Designing a minibinder for an HTH lysR-type domain-containing protein

The target was an HTH lysR-type domain-containing protein from Actinomycetes.

Target sequence, possibly a single domain of the protein: MTLNFAQLRAFLAVVDEGGFGAAADALGITQSAVSHAVASLERSLGHAVLSRRGRSTPTSFGQELLVHARAAVTASAAITDLAERRPRRAARSGSPRRPSARDCCRTC

Starting binder sequence: MSEEERRERELLEEYRRRAKEFLMNDPKDREFFKKNARKVLDPSTSEGERKRTIESLRYWIPIILDIDDELSDEVVVELARKVLEDLEAAE

All structures were modeled, so every effect on binding is a prediction rather than a measurement.

Round 1 changed the binder's aspartate 29 to tyrosine and phenylalanine 32 to isoleucine. The variant greatly underperformed the starting design in silico, so that design remained the incumbent. Binder Asp29 had hydrogen-bonded to target Thr30 and Ser32, while binder Phe32 had rested against target Ile29 and Thr30. The variant could not be placed reliably on the target, and this round alone could not separate the two mutations.

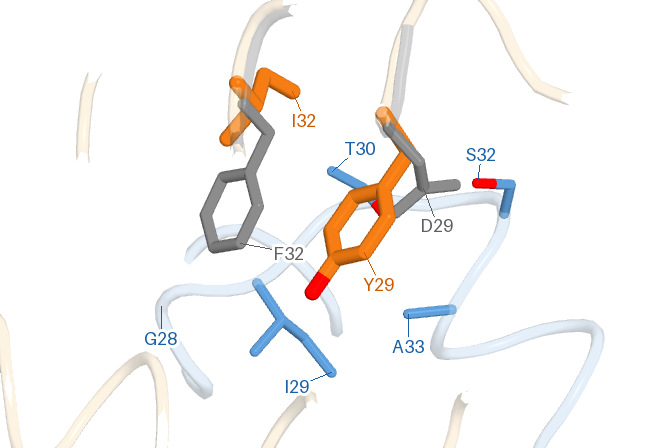
Aspartate 29 to tyrosine and phenylalanine 32 to isoleucine are overlaid on the earlier pose, with old side chains gray, new ones orange and target residues, including Ile29, Thr30 and Ser32, blue. Dashes in these pictures mark polar contacts in a single prediction; a bond that most other predictions lack is treated as absent in the text.

Round 2 combined phenylalanine 32 to tyrosine with aspartate 66 to threonine, and the pair underperformed. Binder Asp66 had formed a hydrogen bond with target Gln7 and a salt bridge with target Arg43. Neutral threonine cannot make a salt bridge, and tyrosine's extra hydroxyl needs room. Either could have mattered, but the new binding geometry was uncertain.

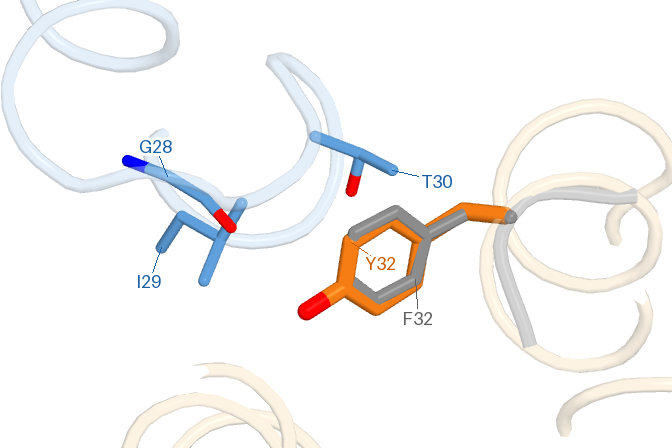
Phenylalanine 32 to tyrosine is overlaid on the earlier pose beside target Gly28, Ile29 and Thr30.

Round 3 tested phenylalanine 32 to isoleucine alone. It underperformed by a wide margin and gave no dependable model of the complex, so this mutation was enough to account for a loss like that in round 1. Both side chains are hydrophobic, which suggested that shape mattered: a flat ring probably covered target Ile29 and Thr30 better than a short, branched chain.

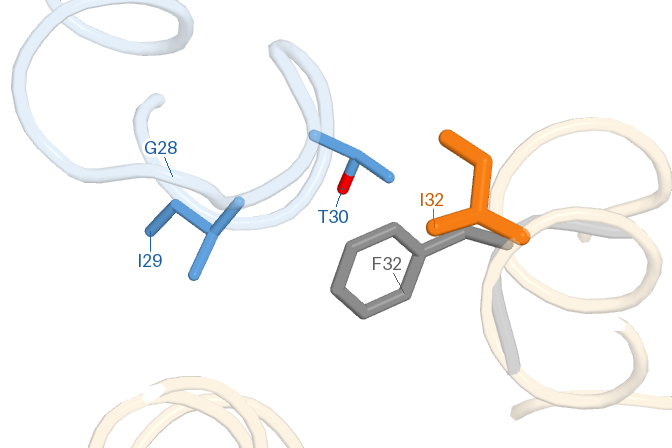
Phenylalanine 32 to isoleucine is superimposed on the earlier pose near target Gly28, Ile29 and Thr30.

In round 4, aspartate 68 to leucine performed about level with the incumbent and was not kept. In a binder loop, Asp68 had only grazed target Leu3 and Asn4. Leucine settled against target Thr2 and Asn4, and binder Ile64 gained contact with target Ala33, but the added packing brought no clear predicted benefit.

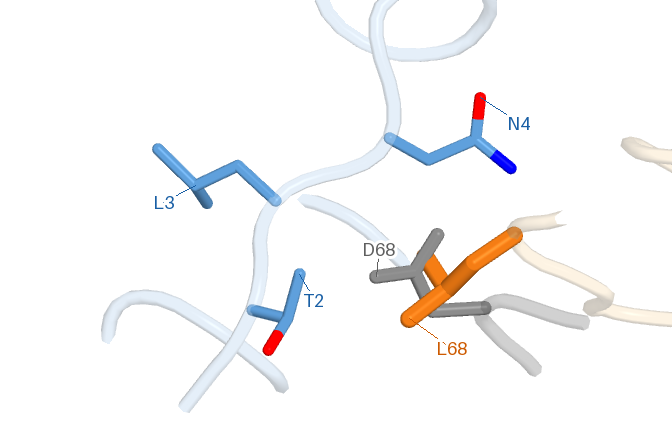
Aspartate 68 to leucine is shown with target Thr2, Leu3 and Asn4.

Round 5 paired serine 56 to alanine with tyrosine 59 to lysine, both in the binder's third helix. The result underperformed in silico. Binder Ser56 had made only glancing contact, but Tyr59 had lain against target Ala6, Arg9, Leu27 and Ile29 and hydrogen-bonded to the Ala6 backbone. Lysine plausibly suited this largely nonpolar patch poorly, especially beside a positive arginine, although the second mutation and an uncertain pose left that unproven.

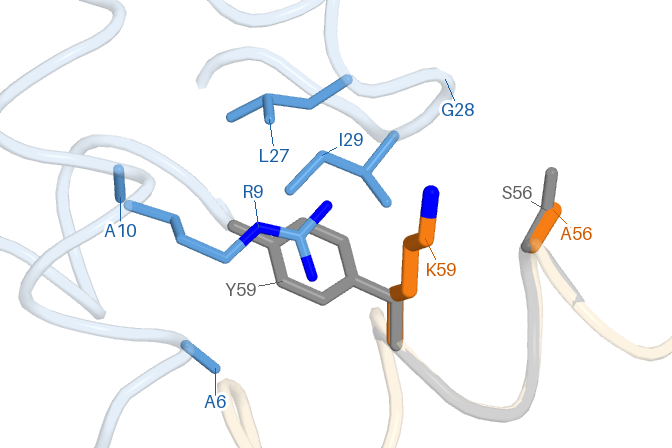
Tyrosine 59 to lysine and serine 56 to alanine are overlaid on the earlier pose near target Ala6, Arg9, Leu27 and Ile29.

Round 6, phenylalanine 22 to aspartate, underperformed severely. Phe22, in the binder's first helix, had merely brushed target His36, and the variant had no trustworthy placement. So light a contact did not explain the loss; perhaps the ring supported the binder's own fold.

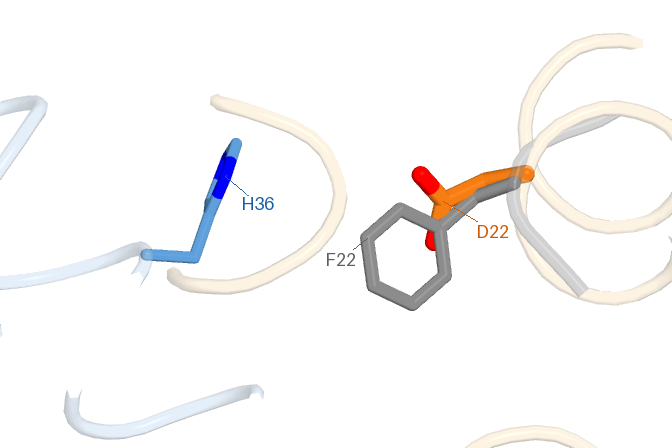
Phenylalanine 22 to aspartate is laid onto the earlier pose beside target His36.

Round 7 changed aspartate 29 to asparagine, which underperformed the incumbent. It was unclear whether the hydrogen bonds to target Thr30 and Ser32 survived. Asparagine keeps aspartate's size but lacks its charge, so the charge probably mattered. These target residues lay around the start of a helix, where a carboxylate is often favorable.

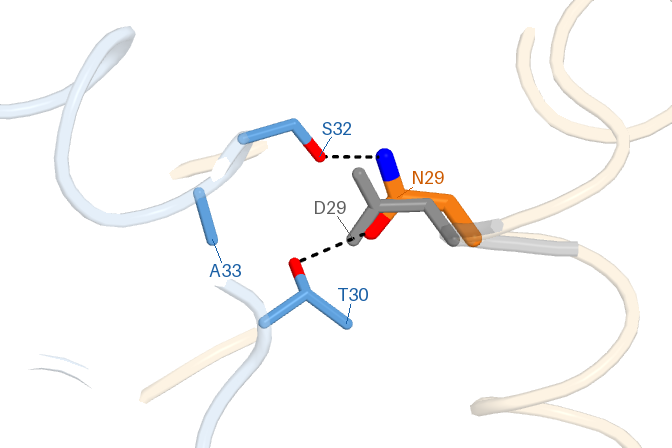
Aspartate 29 to asparagine appears with target Thr30, Ser32 and Ala33.

Round 8 introduced aspartate 29 to glycine and aspartate 68 to glutamate, and together they underperformed heavily. Glycine removed the side chain that had bonded to target Thr30 and Ser32 and may have loosened the binder's second helix. No reliable complex emerged, and the mutation in the lightly contacting loop could also have contributed.

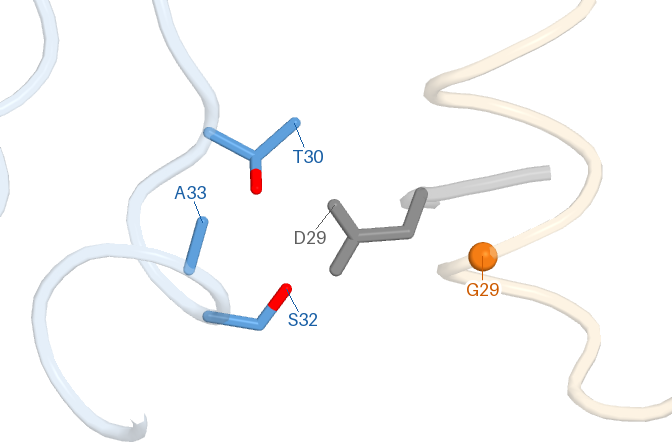
Aspartate 29 to glycine is overlaid on the earlier pose near target Thr30, Ser32 and Ala33.

In round 9, tyrosine 59 to leucine greatly outperformed the starting design in silico and gave a new incumbent. Leucine kept the packing against target Ala6, Leu27 and Ile29 but gave up the Arg9 contact and the hydrogen bond to the Ala6 backbone. Binder Ile64 also came to rest on target Ala33. A compact, uncharged side chain apparently fitted this patch well enough to outweigh a lost hydrogen bond.

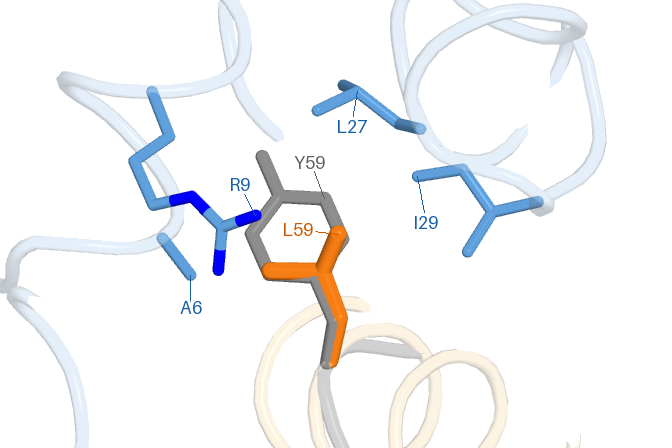
Tyrosine 59 to leucine is shown with target Ala6, Arg9, Leu27 and Ile29, with the old binder laid onto the new pose.

Round 10 added arginine 58 to lysine and serine 72 to asparagine to the Leu59 design. This variant underperformed it by a large margin. Neither original residue had touched the target consistently, and the new pose was unresolved, so the contacts offered no explanation.

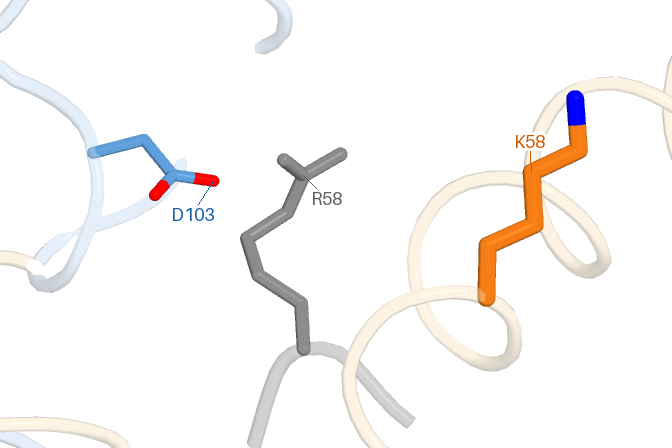
Arginine 58 to lysine is superimposed on the earlier pose near target Asp103.

Round 11, aspartate 68 to glutamine, strongly underperformed. In the incumbent, binder Asp68 had leaned on target Thr2, whereas the variant could not be positioned with confidence. Lost charge was not a sufficient explanation, since leucine had been tolerated here in the starting design, and the cause stayed unclear.

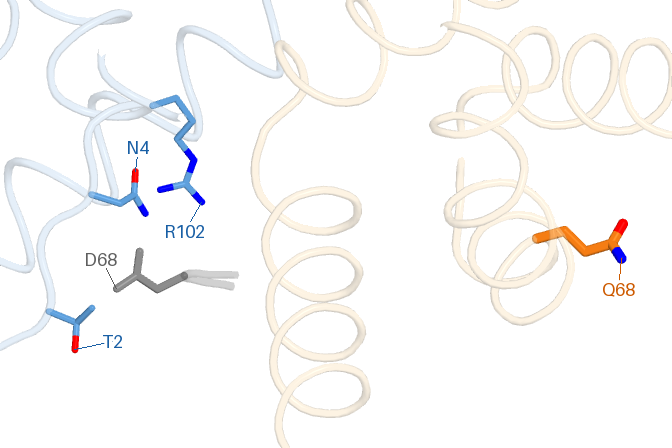
Aspartate 68 to glutamine is overlaid on the earlier pose with target Thr2, Asn4 and Arg102.

Round 12 made two mutations, serine 56 to valine and isoleucine 63 to glycine, and the design underperformed sharply in silico. Binder Ser56 had hydrogen-bonded to the backbone of target Gly28, and binder Ile63 had nestled among target Ala6, Ala33, His36 and Ala37. Valine has no hydroxyl and glycine no side chain to fill that space, so either could have hurt. The variant's own contacts were uncertain.

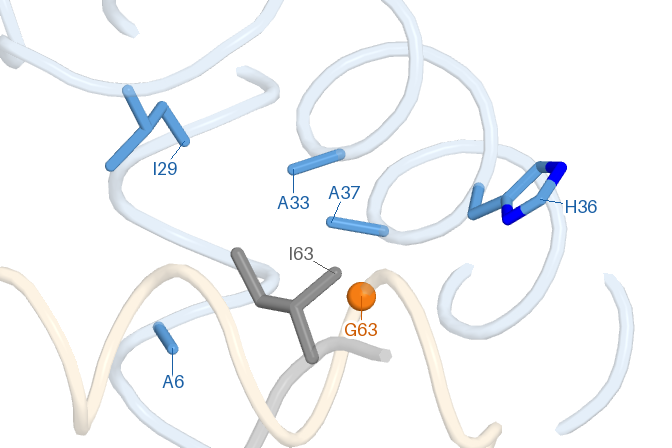
Isoleucine 63 to glycine is shown among target Ala6, Ile29, Ala33, His36 and Ala37.

Round 13 changed aspartate 29 to glutamate. It outperformed the incumbent and was carried forward with Leu59. Glutamate kept the hydrogen bond to target Thr30 but lost the one to Ser32. As the binder shifted, its Ser56 bonded to the backbone of target Leu27 and its Leu59 reached target Arg9, while its Ile64 drew back from target Ala33. Together with round 7, this suggested that the negative charge mattered and that a longer reach allowed better seating.

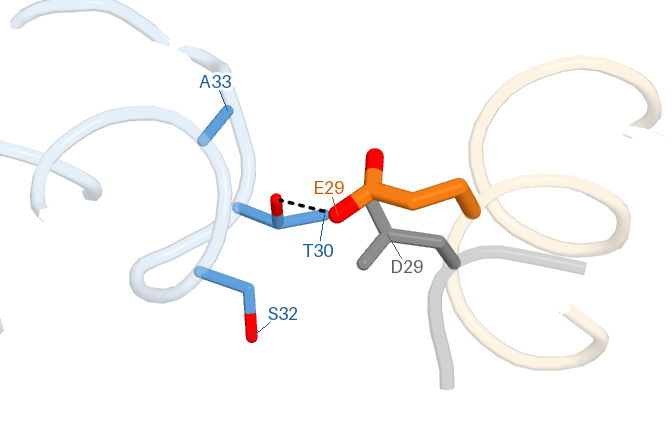
Aspartate 29 to glutamate appears beside target Thr30, Ser32 and Ala33.

In round 14, glutamate 5 to arginine with isoleucine 63 to leucine greatly underperformed. Binder position 5 had no stable target contact before or after. In a shifted pose, binder Leu63 kept target Ala6 and Ala37 and gained Gln7, but lost Ala33 and His36, including a hydrogen bond from its own backbone to His36. Isoleucine's branching may have fitted better, though that mutation was not tested alone.

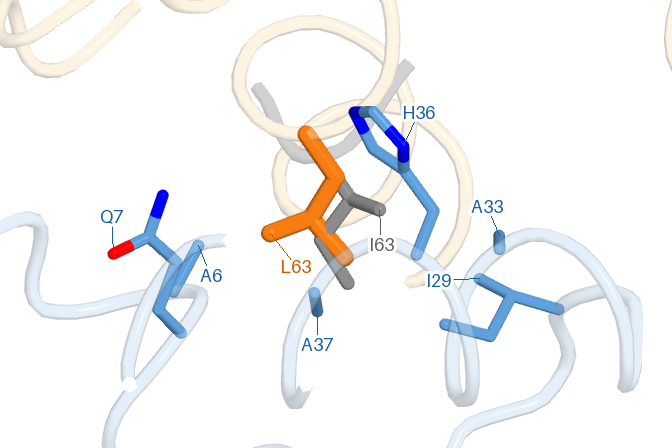
Isoleucine 63 to leucine is shown with target Ala6, Gln7, Ala33, His36 and Ala37.

Round 15 combined proline 62 to glutamine with isoleucine 64 to glutamine. The pair outperformed in silico, and both joined the incumbent. The binder shifted again, and its Gln64 sat against target Ala33, which Ile64 had only skimmed. Binder position 62 still just grazed target Asn4 and Ala6. Replacing proline may have steadied the third helix, or the closer contact may have helped; neither mutation could be credited separately.

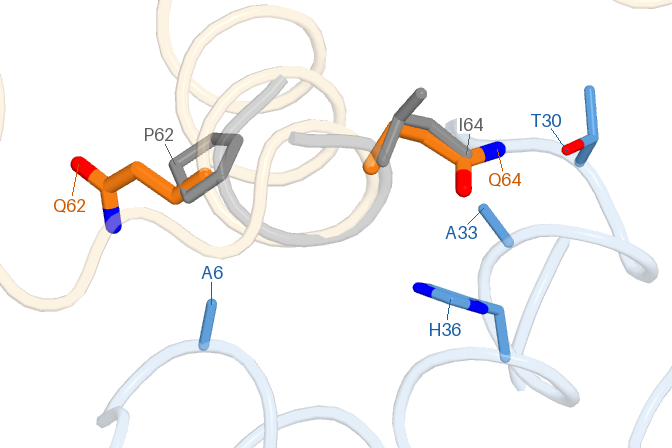
Isoleucine 64 to glutamine and proline 62 to glutamine appear with target Ala6, Thr30, Ala33 and His36.

Round 16, glutamate 13 to arginine, roughly matched the incumbent and was set aside. Neither side chain steadily reached the target from the binder's first helix, which probably explained why reversing the charge mattered little.

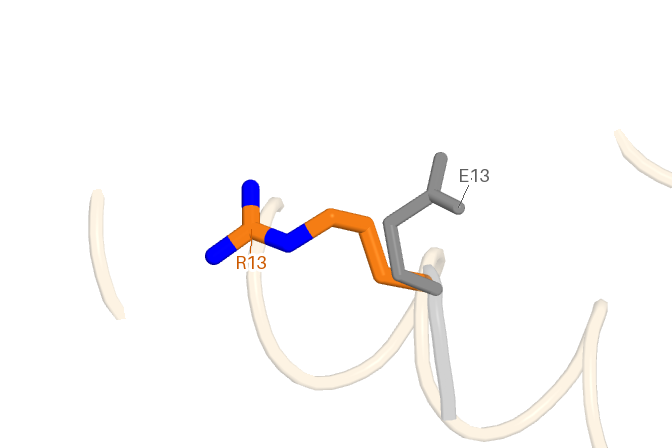
Glutamate 13 to arginine is shown with no target residue near enough to draw.

In round 17, serine 72 to alanine came out about even in silico and was not adopted. This binder loop residue went from no lasting contact to a faint touch on target Arg98, and the accompanying shift in pose brought no evident advantage.

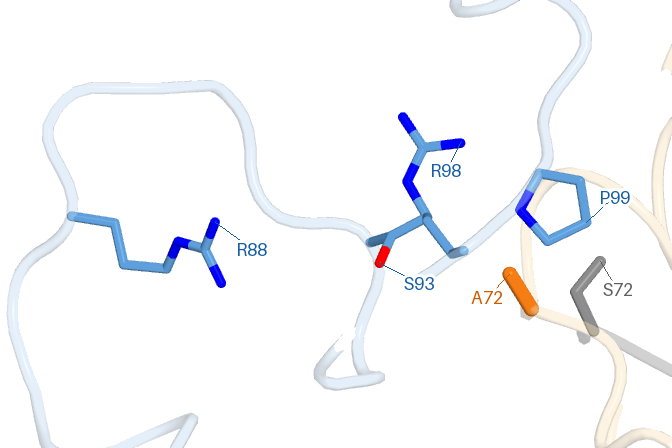
Serine 72 to alanine appears with target Arg88, Ser93, Arg98 and Pro99.

Round 18 changed phenylalanine 32 to asparagine, and the variant underperformed. The ring had covered target Gly28, Ile29 and Thr30. Asparagine kept the Thr30 contact and, along with binder Asn36, hydrogen-bonded to the target's Gly28 backbone, but it lost Ile29. Binder Ser56 also lost its bond to target Gly28, and binder Gln64 its contact with target Ala33. The new hydrogen bonds apparently did not repay these losses.

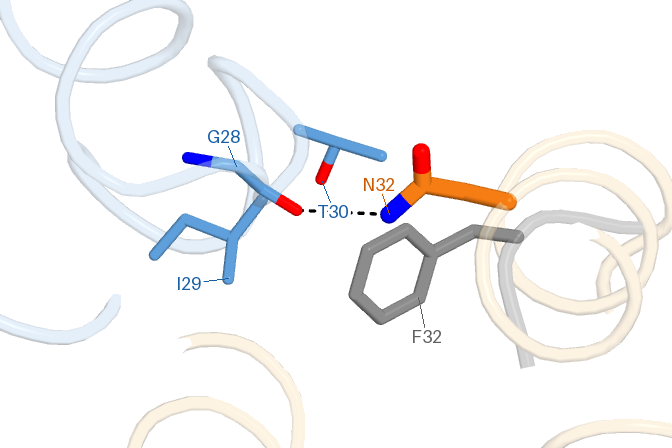
Phenylalanine 32 to asparagine is shown beside target Gly28, Ile29 and Thr30.

The best design overall came from round 15 and carried aspartate 29 to glutamate, tyrosine 59 to leucine, proline 62 to glutamine and isoleucine 64 to glutamine. It far outperformed the starting design in silico, with a confidently modeled interface.

Final binder sequence: MSEEERRERELLEEYRRRAKEFLMNDPKEREFFKKNARKVLDPSTSEGERKRTIESLRLWIQIQLDIDDELSDEVVVELARKVLEDLEAAE

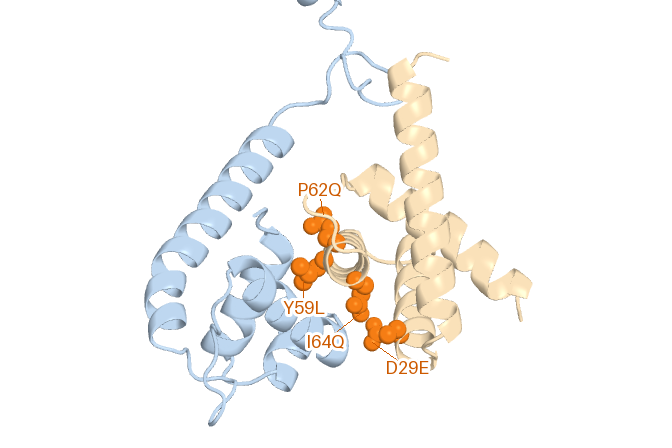
The final complex is shown with the target pale blue, the binder pale orange and the side chains that differ from the start as orange spheres.

The predictions favored a closely fitted nonpolar center on the binder: leucine at 59 against target Ala6, Arg9, Leu27 and Ile29, isoleucine at 63 against target Ala6, Ala33, His36 and Ala37, and phenylalanine at 32 over target Gly28 to Thr30. Binder Trp60, never varied, also met target Ile29. Around this center they favored a carboxylate at binder 29, preferably glutamate, bonding to target Thr30, and glutamines at 62 and 64 as a pair. The best model also joined binder Ser56 to the target backbone at Leu27 and Gly28, binder Glu55 to target Arg9, and the backbone of binder Ile67 to target Asn4, though none of these links was tested alone.

On the binder, the predictions disfavored asparagine at 29, isoleucine or asparagine at 32, aspartate at 22 and glutamine at 68. Lysine at 59 and glycine or leucine at 63 also looked best avoided, on the weaker evidence of paired mutations.